Designing a minibinder against a Leptospira BrnT family toxin

Our target was a BrnT family toxin from Leptospira, with this sequence: MRFEWDIEKERINIQKHDLSFGEALLVFAAPRTIYISDPDHSIGEVREIALGMIENITIAVVIFVDRTQNDEEIKRIISARPASNSEKAQYYSTDI

The site combined a hydrophobic patch, an exposed stretch of backbone and a rim of charged, mostly acidic side chains. Facing it was a three-helix minibinder of 64 residues, which began as: MNNILSPRERKEIRKILEIVLSYVEMYRRQGISPEEFEKALKRFLSRFPDNPDMLEAIMEIFKQ

Structure prediction before any mutation:
């Protein structure tokens, strides 16, 4: 599995949310991450949401697109931010 | 000192290494200076206990 993103969008995301896209990738290493498909907002590419823990401290919402190119799975990071209180509640209420 | 890692810990470490390699590849391809990459890498590594050998090793990979 490989990742890609726009570094300028990452700089903007750091200024806005104090969260880099590299740090955001830690949700994909976390065992309890929740994946939510967003087909109604998927224009041209299937857009997905990862709601997961970074380092057992920060719950983050990571928006990404899953791509397959030349039999390789690639995740393109679109945005990342800390979860809202309602999203944290969703994370903790989704058991097992 | 030798540490034996659980299967879960080994899987998590492998994923973290994939993340670090993604950082190196993305920044190097776009011509980001070693100084700017070092700032980003230090921010990322601050999520983990200090390991100055890891910082040096990753910076050497970036500069190649």
């Amino acid at each position: 599995m490989r990742f890609e993103w726009d570094i300028e969008k990452e700089r903007i995301n750091i200024q806005k949310h104090d969260l880099s896209f590299g740090e955001a990738l830690l949700v994909f290493a976390a065992p309890r991450t929740i994946y939510i498909s967003d087909p109604d907002h998927s224009i041209g590419e299937v857009r997905e949401i990862a709601l997961g823990m970074i380092e057992n401290i920060t719950i983050a919402v990571v928006i990404f697109v899953d791509r397959t190119q030349n039999d390789e799975e690639i995740k393109r990071i679109i945005s990342a931010r800390p979860a809202s209180n309602s999203e944290k509640a969703q994370y903790y209420s989704t058991d097992i | 000192m030798n540490n034996i890692l659980s299967p879960r810990e080994r899987k998590e470490i492998r994923k973290i290494l994939e993340i670090v390699l993604s950082y190196v590849e993305m920044y190097r391809r776009q011509g980001i200076s070693p100084e700017e990459f070092e700032k980003a890498l230090k921010r990322f590594l601050s999520r983990f206990p200090d390991n100055p050998d890891m910082l040096e090793a990753i910076m050497e990979i970036f500069k190649q």

All the structures and outcomes I'll describe were predicted by computer, and none was measured in an experiment.

At the start, the binder's first helix ran across target Phe3, Trp5, Ile7, Leu25 and Leu26, while its second helix met target Arg11, Asp18, Gly22, Glu23 and Leu26. Each mutant was made from the best design so far and compared with it.

We began with binder Gln30 to Leu, which in the model appeared to impair binding. The glutamine, on the first helix, had rested against target Ile7. The mutant could not be placed reliably on the target, so we can only suspect that a polar side chain suited this spot better. Gln30 stayed.

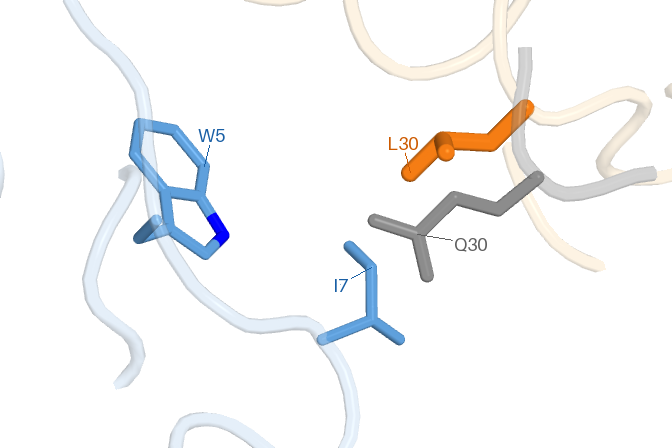
Binder Gln30 to Leu, with the old side chain in gray, the new one in orange, and target Trp5 and Ile7 in blue. In every panel, a dashed line is a polar contact in that particular model; the description keeps to bonds found in a majority of the models.

For binder Met26 to Ile, a turn earlier on that helix, the verdict was improved predicted binding. Methionine had touched target Glu4 and Trp5; isoleucine kept both and reached Ile7. Binder Gln30 also gained hydrogen bonds to the backbone of target Trp5 and Ile7, suggesting that the shorter, branched side chain let the helix settle more snugly. Ile26 was carried forward.

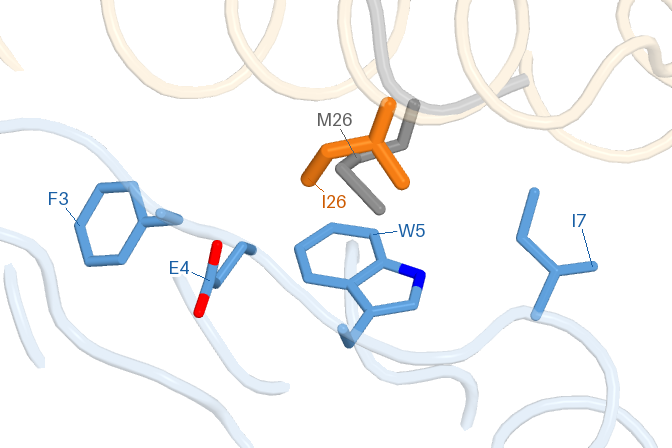
Binder Met26 to Ile, beside target Phe3, Glu4, Trp5 and Ile7.

What binder Phe48 to Arg did to predicted binding was leave it about the same. This loop residue traded packing against target Leu26 for a salt bridge with target Glu55. Other contacts shifted too, with binder Phe44 losing target Leu26 and binder Arg47 finding the backbone of target Asp18. Gains and losses may have cancelled, and Phe48 stayed.

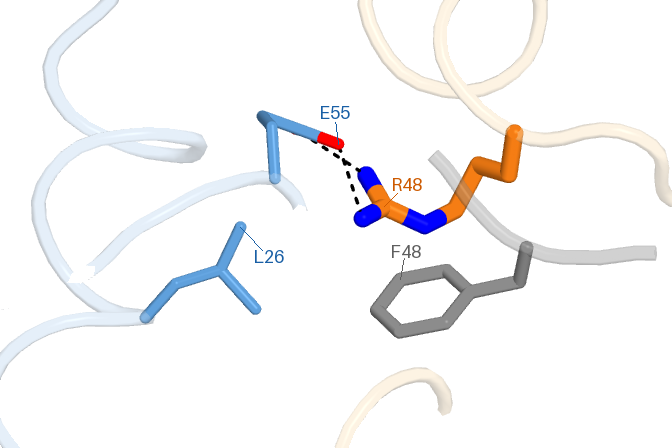
Binder Phe48 to Arg, with target Leu26 and Glu55.

The next mutant combined Ile16 to Val, Ile19 to Leu and Tyr23 to Met in the binder's first helix, and as modeled it appeared to enhance binding. Position 16 had no lasting target contact before or after, and position 19 still lay against target Leu25 and Leu26. Methionine kept the tyrosine's packing with target Trp5 and Gly22 but gave up its hydrogen bond to Ser20.

Elsewhere, binder Lys15 lost touch with target Ala29, and binder Ile26 with target Ile7. These contacts don't explain the gain, and we can't credit any single mutation. All three were carried forward.

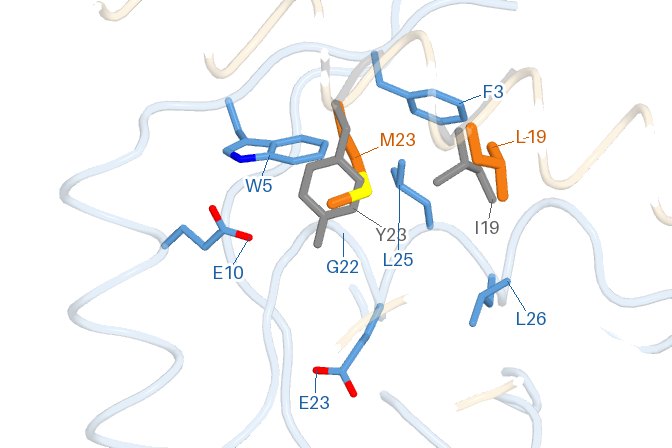
Binder Tyr23 to Met and Ile19 to Leu, with target residues including Trp5, Gly22, Leu25 and Leu26.

For Arg47 to Tyr, on the binder's second helix, the computed verdict was better binding. Arginine had formed a salt bridge with target Glu23 and touched Leu26 and Ile54. Tyrosine hydrogen-bonded to Glu23 and lay against it, along with target Leu26, Ile54, Glu55 and Ile57. Its ring probably covered this partly hydrophobic surface better while its hydroxyl still served the acid. Binder Tyr27 also picked up target Trp5, and Tyr47 was kept.

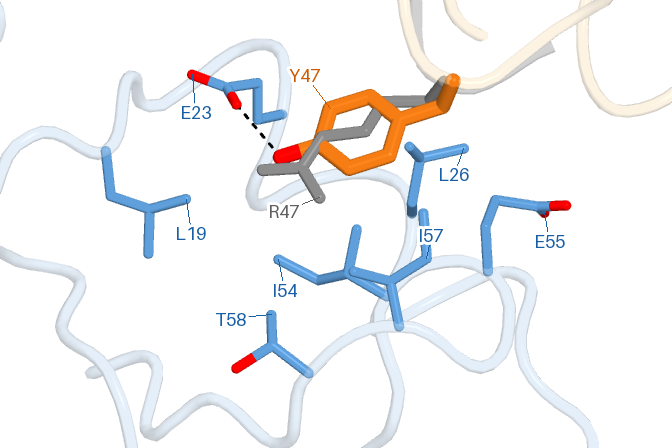
Binder Arg47 to Tyr, with target residues including Glu23, Leu26, Ile54, Glu55 and Ile57.

What binder Phe44 to Lys did was weaken predicted binding severely. The ring, also on the second helix, had covered target Gly22 and Leu26, and the mutant gave no trustworthy arrangement of the complex. Glycine leaves room for a large flat neighbor, and putting a charge into that space was probably costly. Phe44 remained.

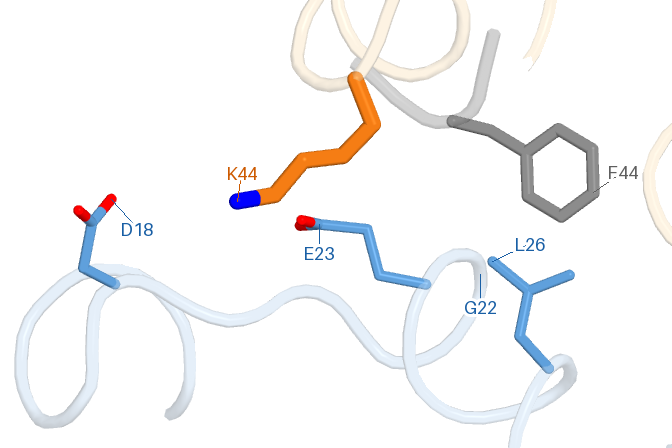
Binder Phe44 to Lys, laid onto the earlier design's pose, with target Asp18, Gly22, Glu23 and Leu26.

Back in the loop, binder Phe48 to Leu was modeled and appeared to impair binding. Phenylalanine now touched target Leu26 and Glu55, whereas leucine reached only Glu55. Arginine here had also lost Leu26, but it had gained a salt bridge, and leucine presumably lacked that compensation. Phe48 was retained.

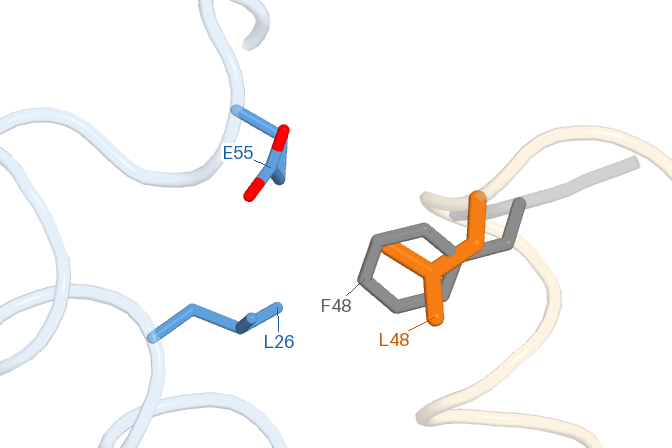
Binder Phe48 to Leu, beside target Leu26 and Glu55.

With Glu25 to Lys in the binder's first helix, predicted binding held about steady. The glutamate's salt bridge to target Arg2 disappeared, and lysine found no stable partner. Ion pairs near the surface compete with water, so this one may have been worth little. The mutation was not kept.

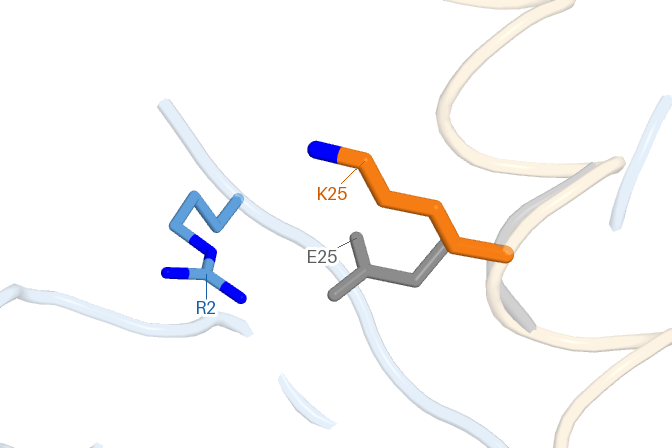
Binder Glu25 to Lys, near target Arg2.

What binder Met23 to Tyr, Arg43 to Gln and Tyr47 to Phe did together was weaken predicted binding greatly. Met23 had touched target Trp5 and Gly22, Arg43 had paired with target Asp18 and Glu23, and Tyr47 had hydrogen-bonded to that same Glu23. The mutant had no dependable placement. Removing both a charge and a hydroxyl beside those acids was a plausible cause, though this mutant couldn't separate the effects. All three were dropped.

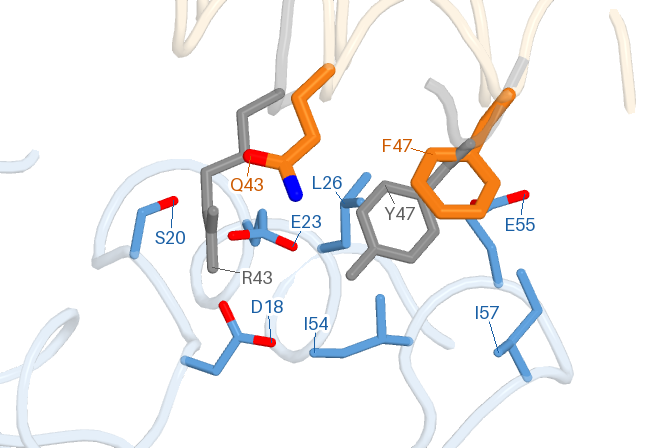
Binder Tyr47 to Phe and Arg43 to Gln, laid onto the earlier design's pose, with target residues including Asp18, Glu23, Leu26 and Ile54.

Binder Arg43 to Asn, modeled alone, appeared to reduce binding. From the second helix, arginine had made salt bridges with target Asp18 and Glu23 and a hydrogen bond to the Asp18 backbone. Asparagine managed only a hydrogen bond to Glu23, probably lacking the reach and charge to span these acids. Arg43 stayed.

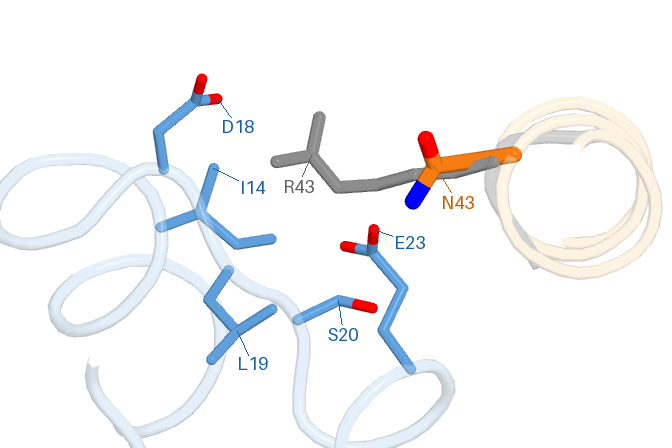
Binder Arg43 to Asn, with target Ile14, Asp18, Leu19, Ser20 and Glu23.

The verdict on binder Glu12 to Lys was stronger predicted binding. The glutamate, early in the first helix, had made no lasting contact with the target, but lysine formed a salt bridge with target Glu55. Reversing the charge seemed to extend the interface along the acidic rim. This became the best design so far.

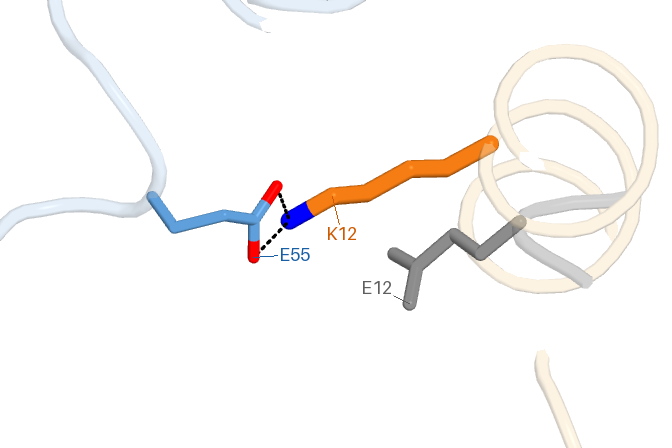
Binder Glu12 to Lys, near target Glu55.

The effect of binder Asn51 to Met was to weaken predicted binding. Neither side chain made steady contact with the target from this loop, so the interface offered no explanation. Asparagine often supports turns, and the cost may have arisen within the binder. Asn51 was retained.

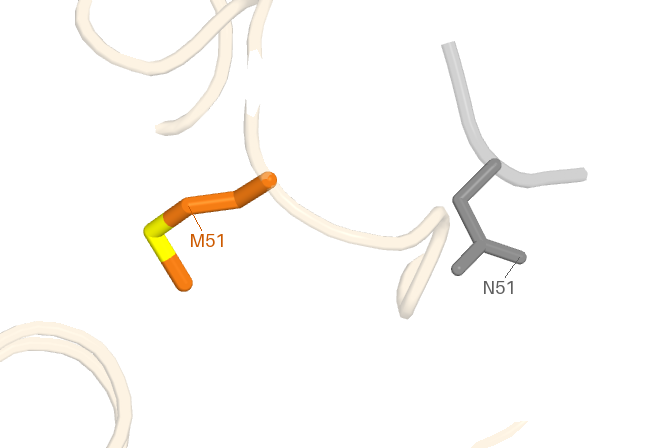
Binder Asn51 to Met, with the old binder laid onto the new pose and no target residue close enough to draw.

When binder Arg8 to Glu was modeled, binding appeared essentially unaffected. This position, near the beginning of the first helix, had no regular target partner with either charge, and it probably lay too far away for the reversal to matter. Arg8 stayed.

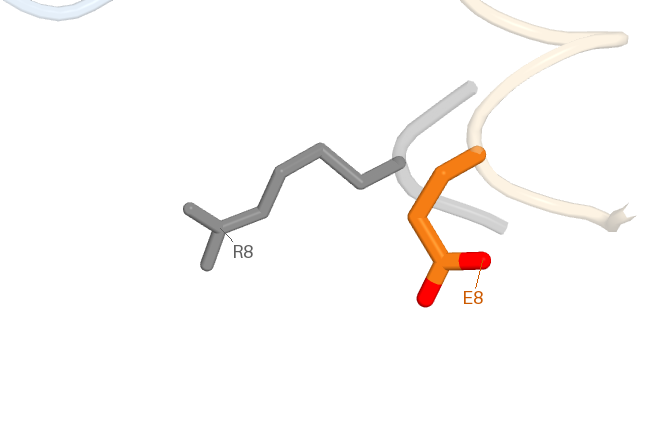
Binder Arg8 to Glu, with no target residue near enough to show.

For binder Arg43 to Gln by itself, the computed verdict was worse binding. Glutamine touched and hydrogen-bonded to target Glu23, but the salt bridges and the hold on target Asp18 were gone. Both neutral amides had now fallen short, pointing to arginine's charge and length, and Arg43 remained. The loss was smaller than in the triple mutant containing this mutation, so the other changes there probably added to the damage.

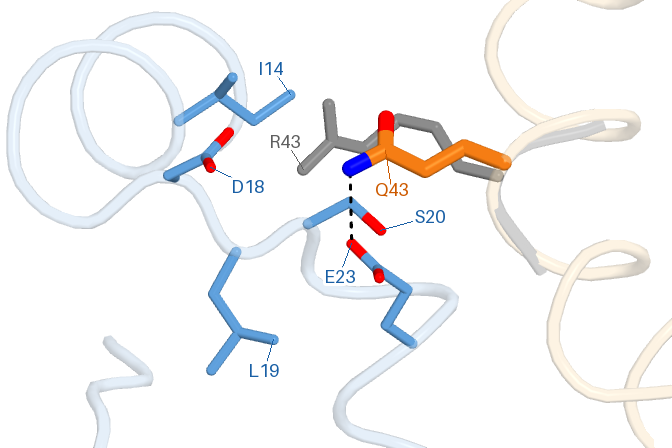
Binder Arg43 to Gln, with target Ile14, Asp18, Leu19, Ser20 and Glu23.

What binder Lys12 to Phe did to predicted binding was weaken it. Phenylalanine still touched target Glu55 but could not replace the salt bridge. Since lysine outperformed both an acid and an aromatic ring here, positive charge was the likely advantage. Lys12 was kept.

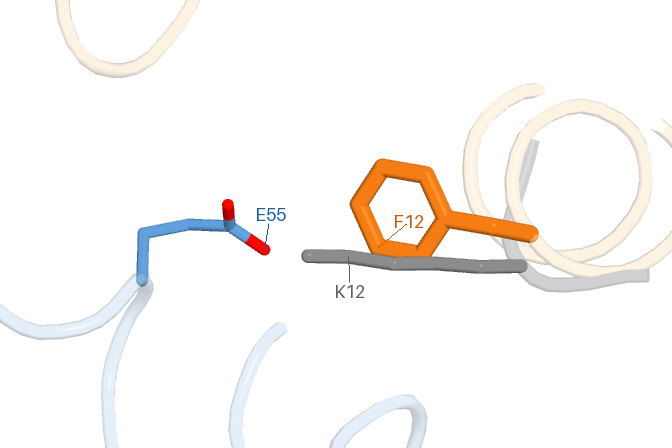
Binder Lys12 to Phe, beside target Glu55.

Binder Ser22 to Asn appeared, in the model, to leave binding much as it was. Serine, in the middle of the first helix, had only grazed target Phe3; asparagine pressed against it and hydrogen-bonded to its backbone. However, binder Leu19 lost contact with target Leu26, which may have offset the gain. Ser22 stayed.

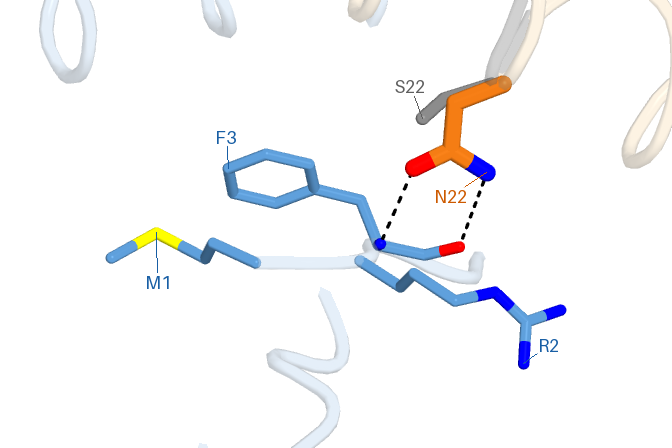
Binder Ser22 to Asn, with target Met1, Arg2 and Phe3.

The verdict on binder Glu25 to Gln was little change in predicted binding. The salt bridge with target Arg2 gave way to a glancing contact. As with lysine at this position, the result suggested that the pairing was dispensable. Glu25 remained.

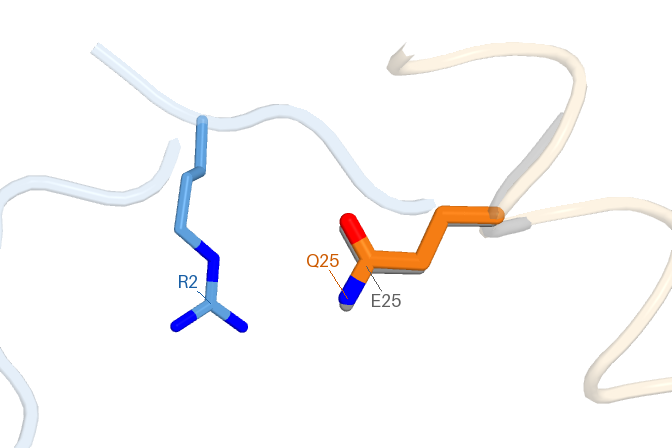
Binder Glu25 to Gln, near target Arg2.

What binder Ile58 to Leu did was weaken predicted binding sharply. Neither residue, on the third helix, steadily touched the target. Binder Met23 and Tyr27 even gained packing with target Trp5 and Glu10, respectively, so the contacts don't account for the loss. The altered branching may have disturbed the binder's own core. Ile58 was retained.

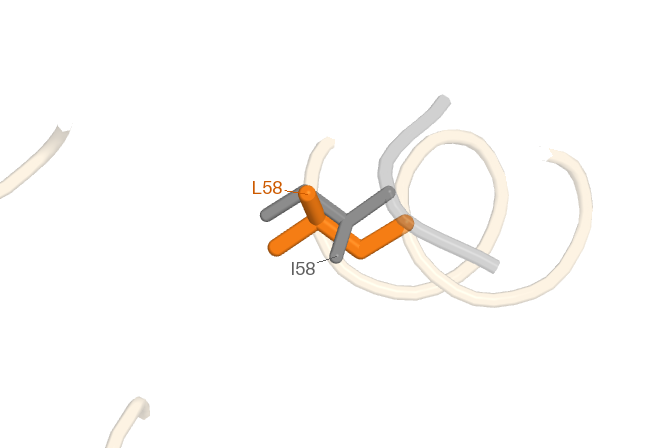
Binder Ile58 to Leu, with no target residue close enough to draw.

The best design overall therefore carried Glu12 to Lys, Ile16 to Val, Ile19 to Leu, Tyr23 to Met, Met26 to Ile and Arg47 to Tyr. It was predicted to bind far better than the starting design, with a confidently modeled interface. Its sequence was: MNNILSPRERKKIRKVLELVLSMVEIYRRQGISPEEFEKALKRFLSYFPDNPDMLEAIMEIFKQ

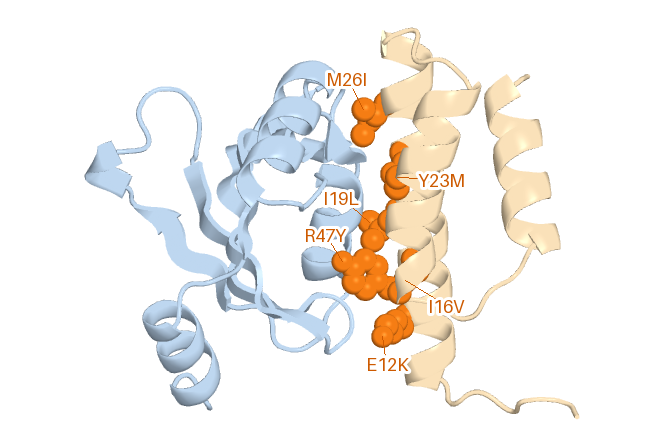
The whole final complex, with the target pale blue, the binder pale orange and the side chains that differ from the start as orange spheres.

So what did this target want from a binder? The predictions favored a hydrophobic center, with binder Phe44 over target Gly22 and Leu26, binder Phe48 beside it, and binder Tyr47 covering target Ile54 and Ile57 while hydrogen-bonding to Glu23. On the binder's first helix, they favored branched Ile26 against target Trp5 and polar Gln30 along the neighboring backbone. Binder Leu19 and Met23 supplied further nonpolar packing, although their benefit was seen only together with Val16.

At the acidic rim, the predictions favored long, positive side chains, with binder Arg43 facing target Asp18 and Glu23 and binder Lys12 facing target Glu55. Binder positions 8, 22 and 25 tolerated the changes tried. The things to avoid, on these predictions, were lysine at 44, neutral replacements at 12 or 43, leucine at 30 or 48, and the assumption that binder residues away from the interface, such as Asn51 and Ile58, were free to change.